Interviewer: What is the target?

Designer: An MbtH family protein from Actinomadura, an accessory to nonribosomal peptide synthetases. The site is mostly loops, with some strand and helix.

Interviewer: The target's sequence is: MEFPEWRRTGDPRFPAAANIDGCWLVLRINGFPDHPLWTPFMDGVARPDLAETFPGEGRPLSAPPLDADLAEQVLANVRPFAVYGSENGEPCDDPVCCPVI

The starting nanobody is: QVQLQESGGGLVQAGGSLTLSCAVSGLTFDDIATGWFRQAPGKEREFVAAIINALGIKYYTDSVKGRFTISRDNAKNTVFLQMNSLKPEDTAVYYCAANELGLGLRPSKPENLKYWGQGTQVTVSS

The two are predicted to dock like this:
């Protein structure tokens, strides 16, 4: 099982990112009970299919931090998608499944 | 060796309160999600609440929202469930469960959680 080399971003909604072959994989933490915990974004494009590619027990929240300037660059193209479903034009407003952090 | 040890169950009158504890050992506390599930006689195990231990992000099933509060104490590697305004329909065995934070994890699904406690009985009398 292979894990990305996670780095902490300092953002509570997108707490982890990893560079994979020059592309940035960024994790959004989602509400539950009805959602996967994570939605991965690769260079700002939602890739929920990647959850099946990296199914193992990674440690994204124990990871060392990114440099703050790099973290801001990495997060810039995912910030519009902070709310679950916004990447599909259907932002969630259910406080049970999509709680405010 | 991973262990989840629940405590705090018991008999309480409707309207009363209980606090359940789940002590976690054998896992890195900040690398897991921890959840509470319950099972009433003749029913399937159902999700109650969960917390992402490192971030303190909390989730609840609708029927307990506003009455139950999940929390954690990182220094003690312990997760708590404060149960207020208890009702007879809350009667169940309550289980603590946990899993590492894999990308496909759905913490509310019992089949996604590898580690389980033995359960603690909560009985709410009318």
């Amino acid at each position: 099982m292979e894990f990305p080399e996670w780095r902490r971003t300092g953002d509570p909604r997108f707490p982890a990112a990893a560079n994979i072959d020059g592309c940035w994989l960024v994790l959004r933490i989602n509400g539950f009970p009805d959602h996967p915990l994570w939605t991965p974004f690769m260079d700002g494009v939602a890739r929920p299919d990647l959850a099946e590619t990296f199914p193992g027990e990674g440690r994204p929240l124990s990871a060392p931090p990114l440099d703050a300037d790099l973290a801001e660059q990495v997060l810039a193209n995912v910030r519009p998608f902070a709310v679950y479903g916004s990447e599909n034009g259907e932002p969630c407003d259910d406080p049970v499944c999509c709680p405010v952090i | 060796q991973v262990q989840l040890q629940e405590s705090g169950g018991g008999l309480v009158q409707a309207g009363g309160s209980l606090t359940l504890s789940c002590a976690v050992s054998g896992l890195t506390f900040d690398d897991i999600a921890t959840g509470w599930f319950r099972q009433a006689p003749g029913k399937e195990r159902e999700f109650v609440a969960a917390i992402i231990n490192a971030l303190g992000i909390k989730y609840y099933t609708d029927s307990v929202k506003g009455r139950f509060t999940i929390s954690r104490d990182n220094a003690k590697n312990t997760v708590f469930l404060q149960m207020n305004s208890l009702k007879p329909e809350d009667t169940a065995v309550y289980y603590c469960a946990a899993n590492e934070l894999g990308l496909g994890l759905r913490p509310s699904k019992p089949e996604n959680l590898k580690y389980w406690g033995q359960g603690t009985q909560v009985t709410v009398s009318s």

Designer: Numbering is sequential along each chain. Structures and binding changes alike are computed, with nothing measured in the lab.

Interviewer: Round one mutates the binder with I52L, L101V and R106V. Would it lose grip?

Designer: Yes, its predicted grip loosens greatly, and no reliable pose emerges. Ile52 in CDR2 touches target Ile29, Phe32 and Leu37. In CDR3, Leu101 meets target Leu37 and Leu61, while Arg106 hydrogen-bonds to target Asp34's backbone. The mutations can't be judged separately.

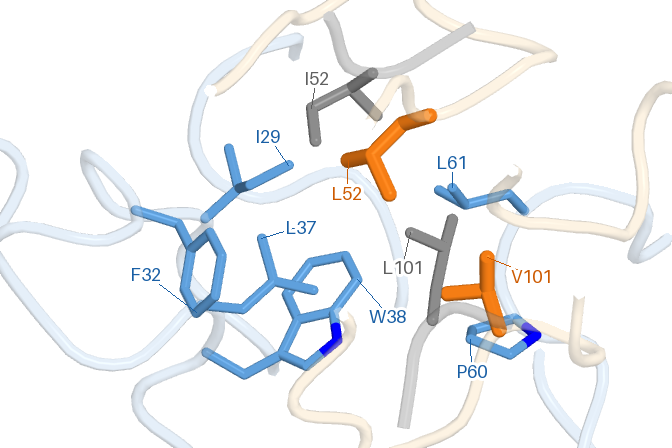
L101V and I52L near target Ile29, Leu37 and Leu61, with old side chains gray, new ones orange and target residues blue. The close-ups each come from a single predicted structure, whose polar contacts are dashed; the discussion ignores those that don't recur across predictions.

Interviewer: Do I52F, Y59N and L103I improve on the incumbent, the best design so far?

Designer: No, they're a large predicted step backward, leaving the pose uncertain. CDR2's Tyr59 covers target Gly31 and Phe32 and hydrogen-bonds to Asn30's backbone. CDR3's Leu103 nestles among target Leu27, Trp38, Ala51 and Phe54. Reshaping either patch, or crowding position 52, could be responsible.

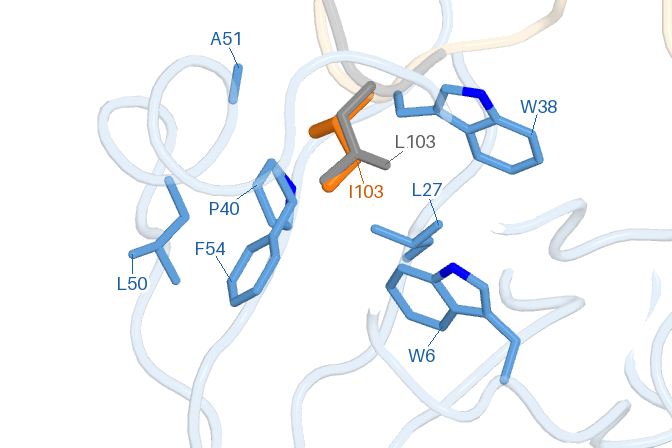
L103I beside target Leu27, Trp38 and Phe54.

Interviewer: What's the verdict on L101E?

Designer: Very unfavourable, with much weaker predicted binding and no dependable pose. A carboxylate between target Leu37 and Leu61 would probably shed water without gaining a partner.

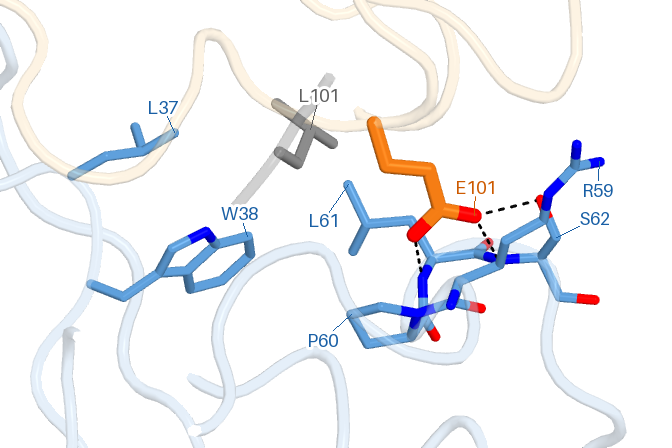
L101E beside target Leu37, Trp38 and Leu61.

Interviewer: Are L55G, Y59L and L103Y harmful or helpful?

Designer: Very harmful in the prediction, which settles on no clear pose. Glycine removes the CDR2 side chain touching target Pro15 and Leu61, while position 59 loses its hydroxyl and 103 grows. Any could contribute.

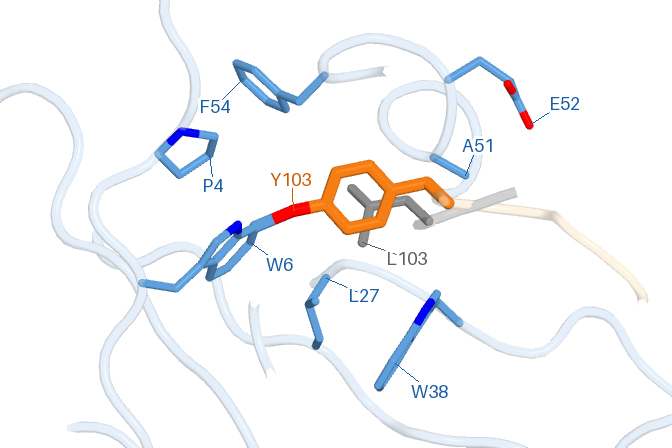
L103Y near target Trp38, Ala51 and Phe54.

Interviewer: How would Y59F, R106L and K114Y change engagement?

Designer: Predicted engagement weakens sharply, with no trustworthy pose. The first two remove groups able to hydrogen-bond to the target's backbone, which may matter. CDR3's Lys114 has no consistent contact to lose.

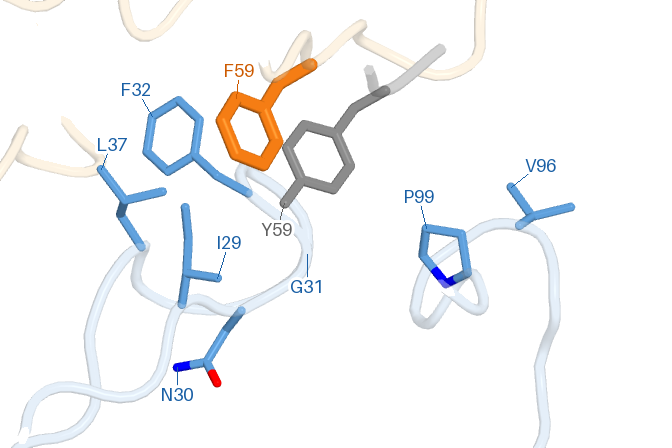
Y59F near target Asn30, Gly31 and Phe32.

Interviewer: Would S108V compromise the hold?

Designer: Yes, it's predicted to. CDR3's Ser108 hydrogen-bonds to target Pro33's backbone, whereas valine only rests against that proline. Binder Leu101's backbone bond to target Trp38 also disappears. The hydroxyl probably helps anchor the loop.

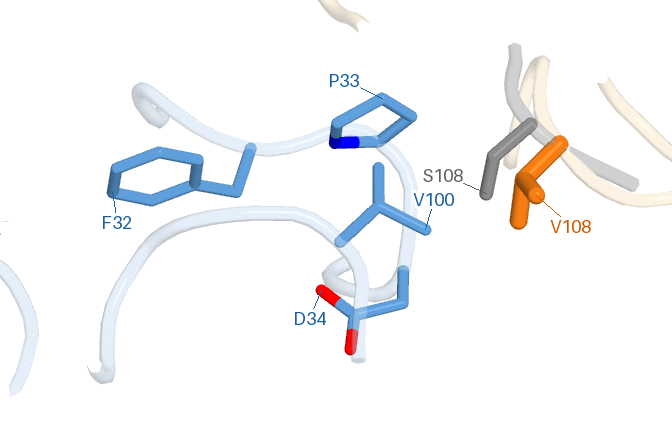
S108V beside target Pro33 and Asp34.

Interviewer: With Y59E, L101I and P107V, would the binder lose grip?

Designer: Yes, its modelled grip loosens. Glu59 loses the bond to target Asn30, and CDR3's Val107 only grazes target Phe32, where proline met both Phe32 and Leu37. Ile101 keeps its hydrophobic contacts, but binder Gly102 takes over the backbone bond to target Trp38. Blame can't be divided.

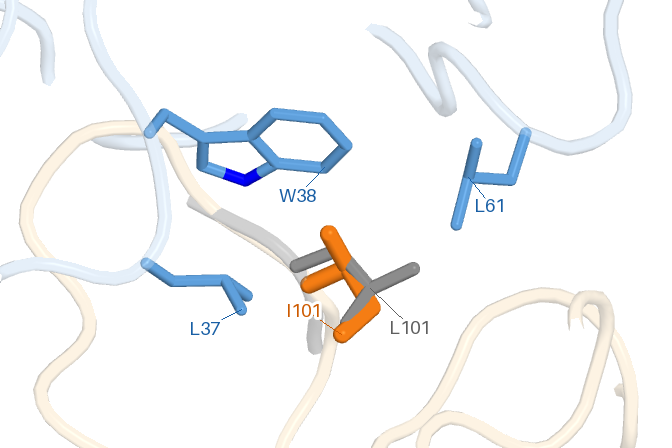
L101I among target Leu37, Trp38 and Leu61.

Interviewer: Is L103Y alone an improvement?

Designer: No, it's a predicted step backward. Tyrosine reaches further, to target Trp6, Leu25, Pro40 and Leu50, but loses its packing on Trp38. The backbone bond to that tryptophan again shifts from binder 101 to 102, suggesting the ring displaces the loop.

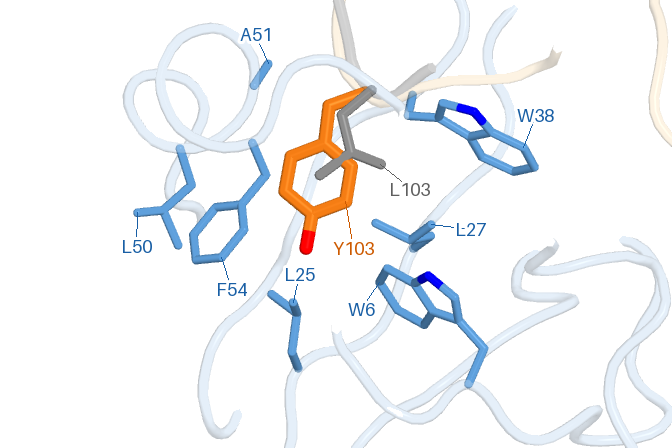
L103Y among target Trp6, Leu25, Leu27 and Phe54.

Interviewer: What's the verdict on I52W?

Designer: Strongly unfavourable for predicted binding, and no convincing pose remains. The space isoleucine fills by target Ile29, Phe32 and Leu37 is probably too tight for an indole.

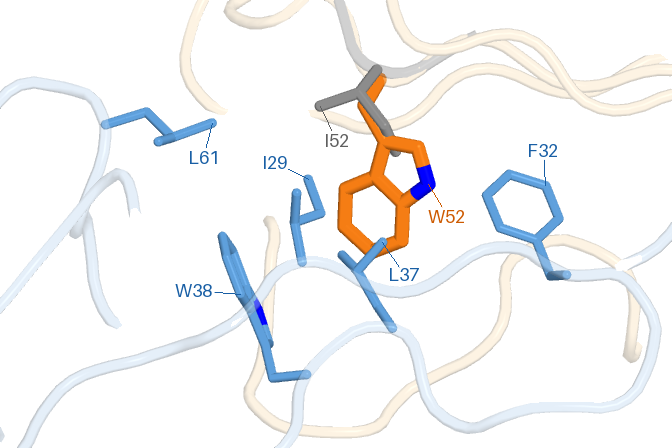
I52W near target Ile29, Phe32 and Leu37, with the variant laid onto the earlier design's pose.

Interviewer: Do Y59F, R106K and P107T harm or help?

Designer: They're predicted to harm. Phe59 keeps its packing but cannot bond to target Asn30. Lys106 leaves target Asp34, His35 and Pro36 for a salt bridge with Glu52, and Thr107 only brushes target Phe32. Binder Leu105 also loses its backbone bond to target Leu37. The new bridge apparently can't compensate.

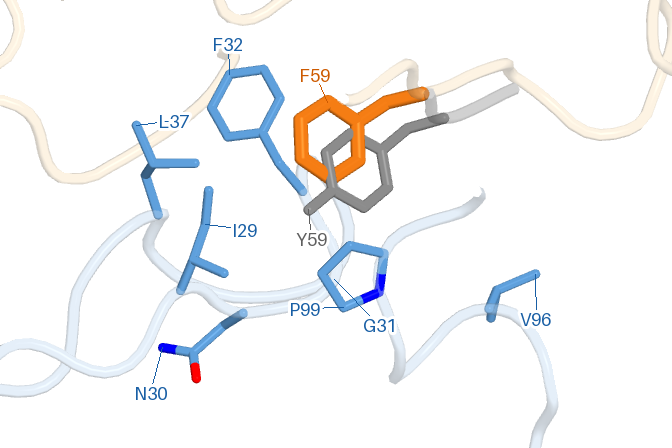
Y59F near target Gly31, Phe32, Leu37 and Pro99.

Interviewer: How would A54G change engagement?

Designer: It strengthens predicted engagement, giving a new incumbent. This CDR2 position now scarcely meets target Leu61, but CDR1 adjusts: Thr28 hydrogen-bonds to target Arg59, and Asp31 trades its salt bridge with that arginine for a bond to Leu61's backbone. Removing the methyl may let the binder settle more comfortably.

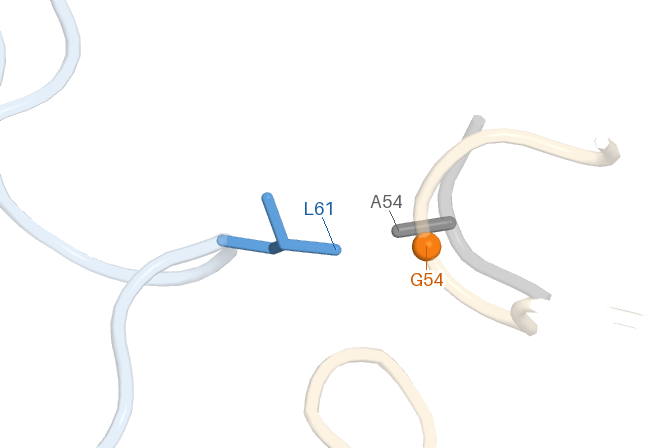
A54G beside target Leu61.

Interviewer: Would L105V, added to that, compromise the hold?

Designer: Yes, the predicted hold weakens. Both residues at this CDR3 position touch target Leu37 and bond to its backbone, so local contacts don't explain it. Further away, a salt bridge the incumbent makes from Lys114 to target Glu57 is lost.

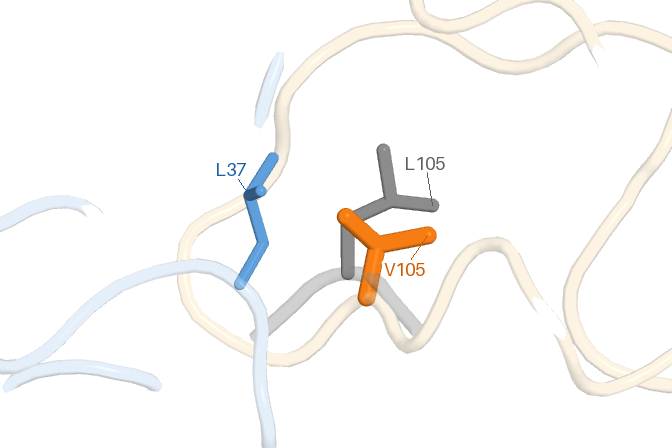
L105V beside target Leu37.

Interviewer: Would T28N, I52V and G102P cost grip?

Designer: Yes, predicted grip falls steeply, and the pose is unresolved. The mutations replace the threonine bonding to target Arg59, trim position 52, and stiffen CDR3 where glycine skims target Trp38 and Gly56. Their effects are entangled.

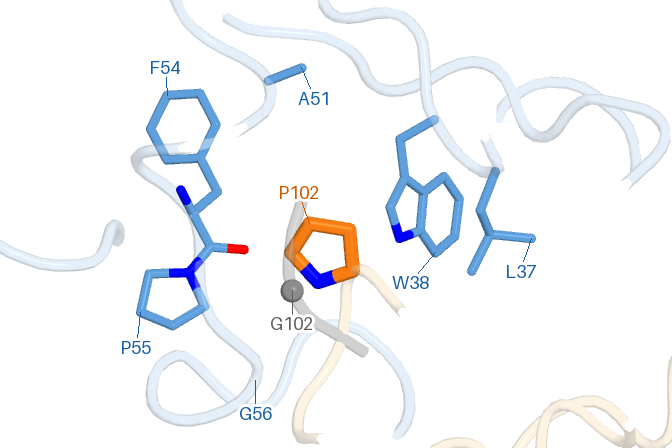
G102P near target Trp38, Pro55 and Gly56.

Interviewer: Do Y59E, L101G and Y115S improve on the incumbent?

Designer: No, they're a big predicted setback, without a credible pose. Position 59 loses its ring, and 101 loses the side chain meeting target Trp38, Pro60 and Leu61. Both plausibly matter, while CDR3's Tyr115 has no regular target contact.

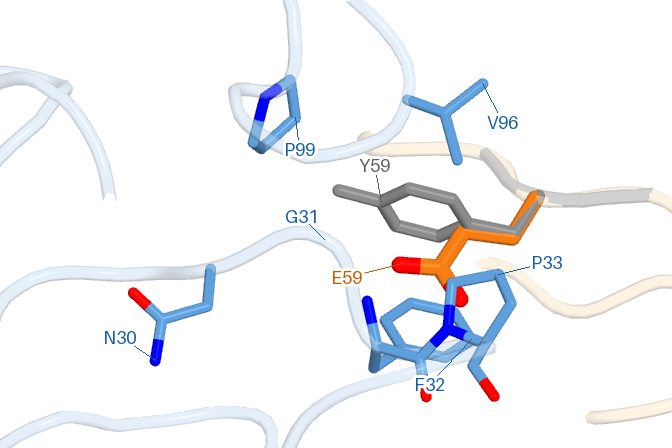
Y59E near target Asn30, Gly31 and Phe32, with the variant laid onto the earlier design's pose.

Interviewer: What's the verdict on I52V, G102P and P107L?

Designer: Favourable: predicted binding improves, and all three join A54G in the incumbent. Val52 still meets target Ile29 and Leu37, and Pro102 sits lightly against the target, though Leu101 loses target Pro60. Leu107 adds packing and a backbone hydrogen bond with target Pro33, plausibly because leucine has the amide hydrogen proline lacks. I52V and G102P also accompanied T28N, so context matters, and no mutation earns sole credit.

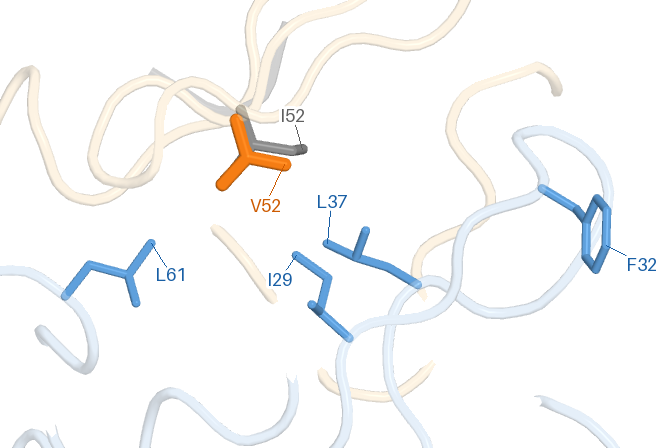
I52V near target Ile29, Phe32 and Leu37.

Interviewer: Is K109R harmful or helpful?

Designer: Neither; it's roughly neutral in the prediction, so the incumbent stays. This CDR3 position keeps its charge and makes no lasting target contact either way.

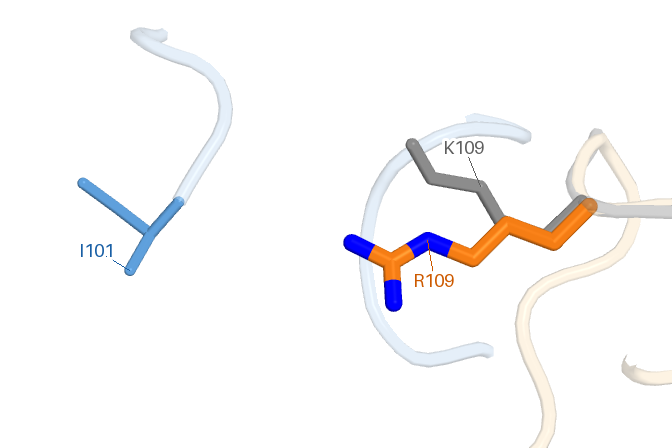
K109R with target Ile101.

Interviewer: How would Y59S, L103W and L107A change engagement?

Designer: They greatly weaken predicted engagement. Ser59 retains only target Phe32, and Trp103 leaves the pocket of target Leu27, Trp38 and Phe54. Ala107 keeps the backbone bond but loses its packing. New contacts, including binder Ser108's bond to target Asp34, apparently can't replace that buried surface.

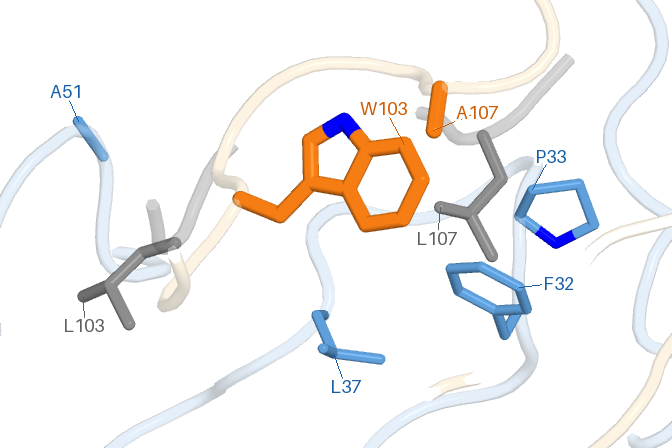
L103W and L107A near target Pro33, Leu37 and Ala51, with the old binder laid onto the new pose.

Interviewer: Which design is best overall?

Designer: The one carrying I52V, A54G, G102P and P107L, with a confidently modelled interface and far better predicted binding than the start.

Its sequence is: QVQLQESGGGLVQAGGSLTLSCAVSGLTFDDIATGWFRQAPGKEREFVAAIVNGLGIKYYTDSVKGRFTISRDNAKNTVFLQMNSLKPEDTAVYYCAANELPLGLRLSKPENLKYWGQGTQVTVSS

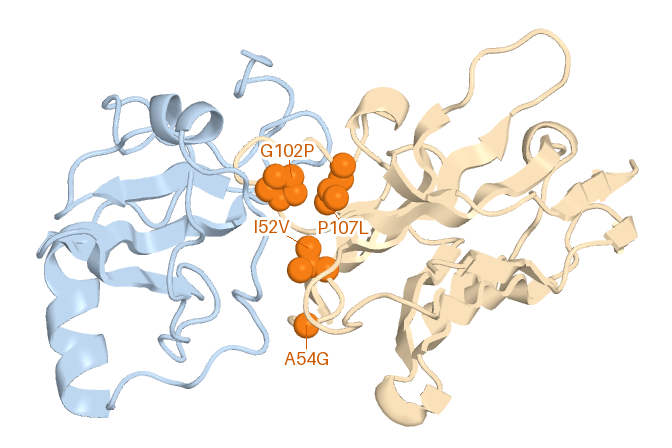
The whole final complex, with the target pale blue, the binder pale orange and side chains that differ from the start as orange spheres.

Interviewer: What does this target want from a binder?

Designer: The predictions favor modestly sized hydrophobic side chains: valine or isoleucine at binder 52 against target Ile29 and Leu37, leucine at 101 by target Trp38 and Leu61, and leucine at 103 in the neighbouring pocket. They also favor glycine at 54, leucine at 105, and Leu107 in company with Val52 and Pro102.

Around that core, the best design hydrogen-bonds to the target's backbone, from Tyr59 to Asn30, Arg106 to Asp34, and Ser108 to Pro33, while binder Thr28 and Asp31 hold the target's Arg59 to Ser62 stretch. Of these, only Ser108 is tested alone.

The predictions argue against bulky rings at 52 or 103, negative charge at 101, and valine at 105 or 108. Extra contacts are no help in themselves if the loop's existing fit is lost.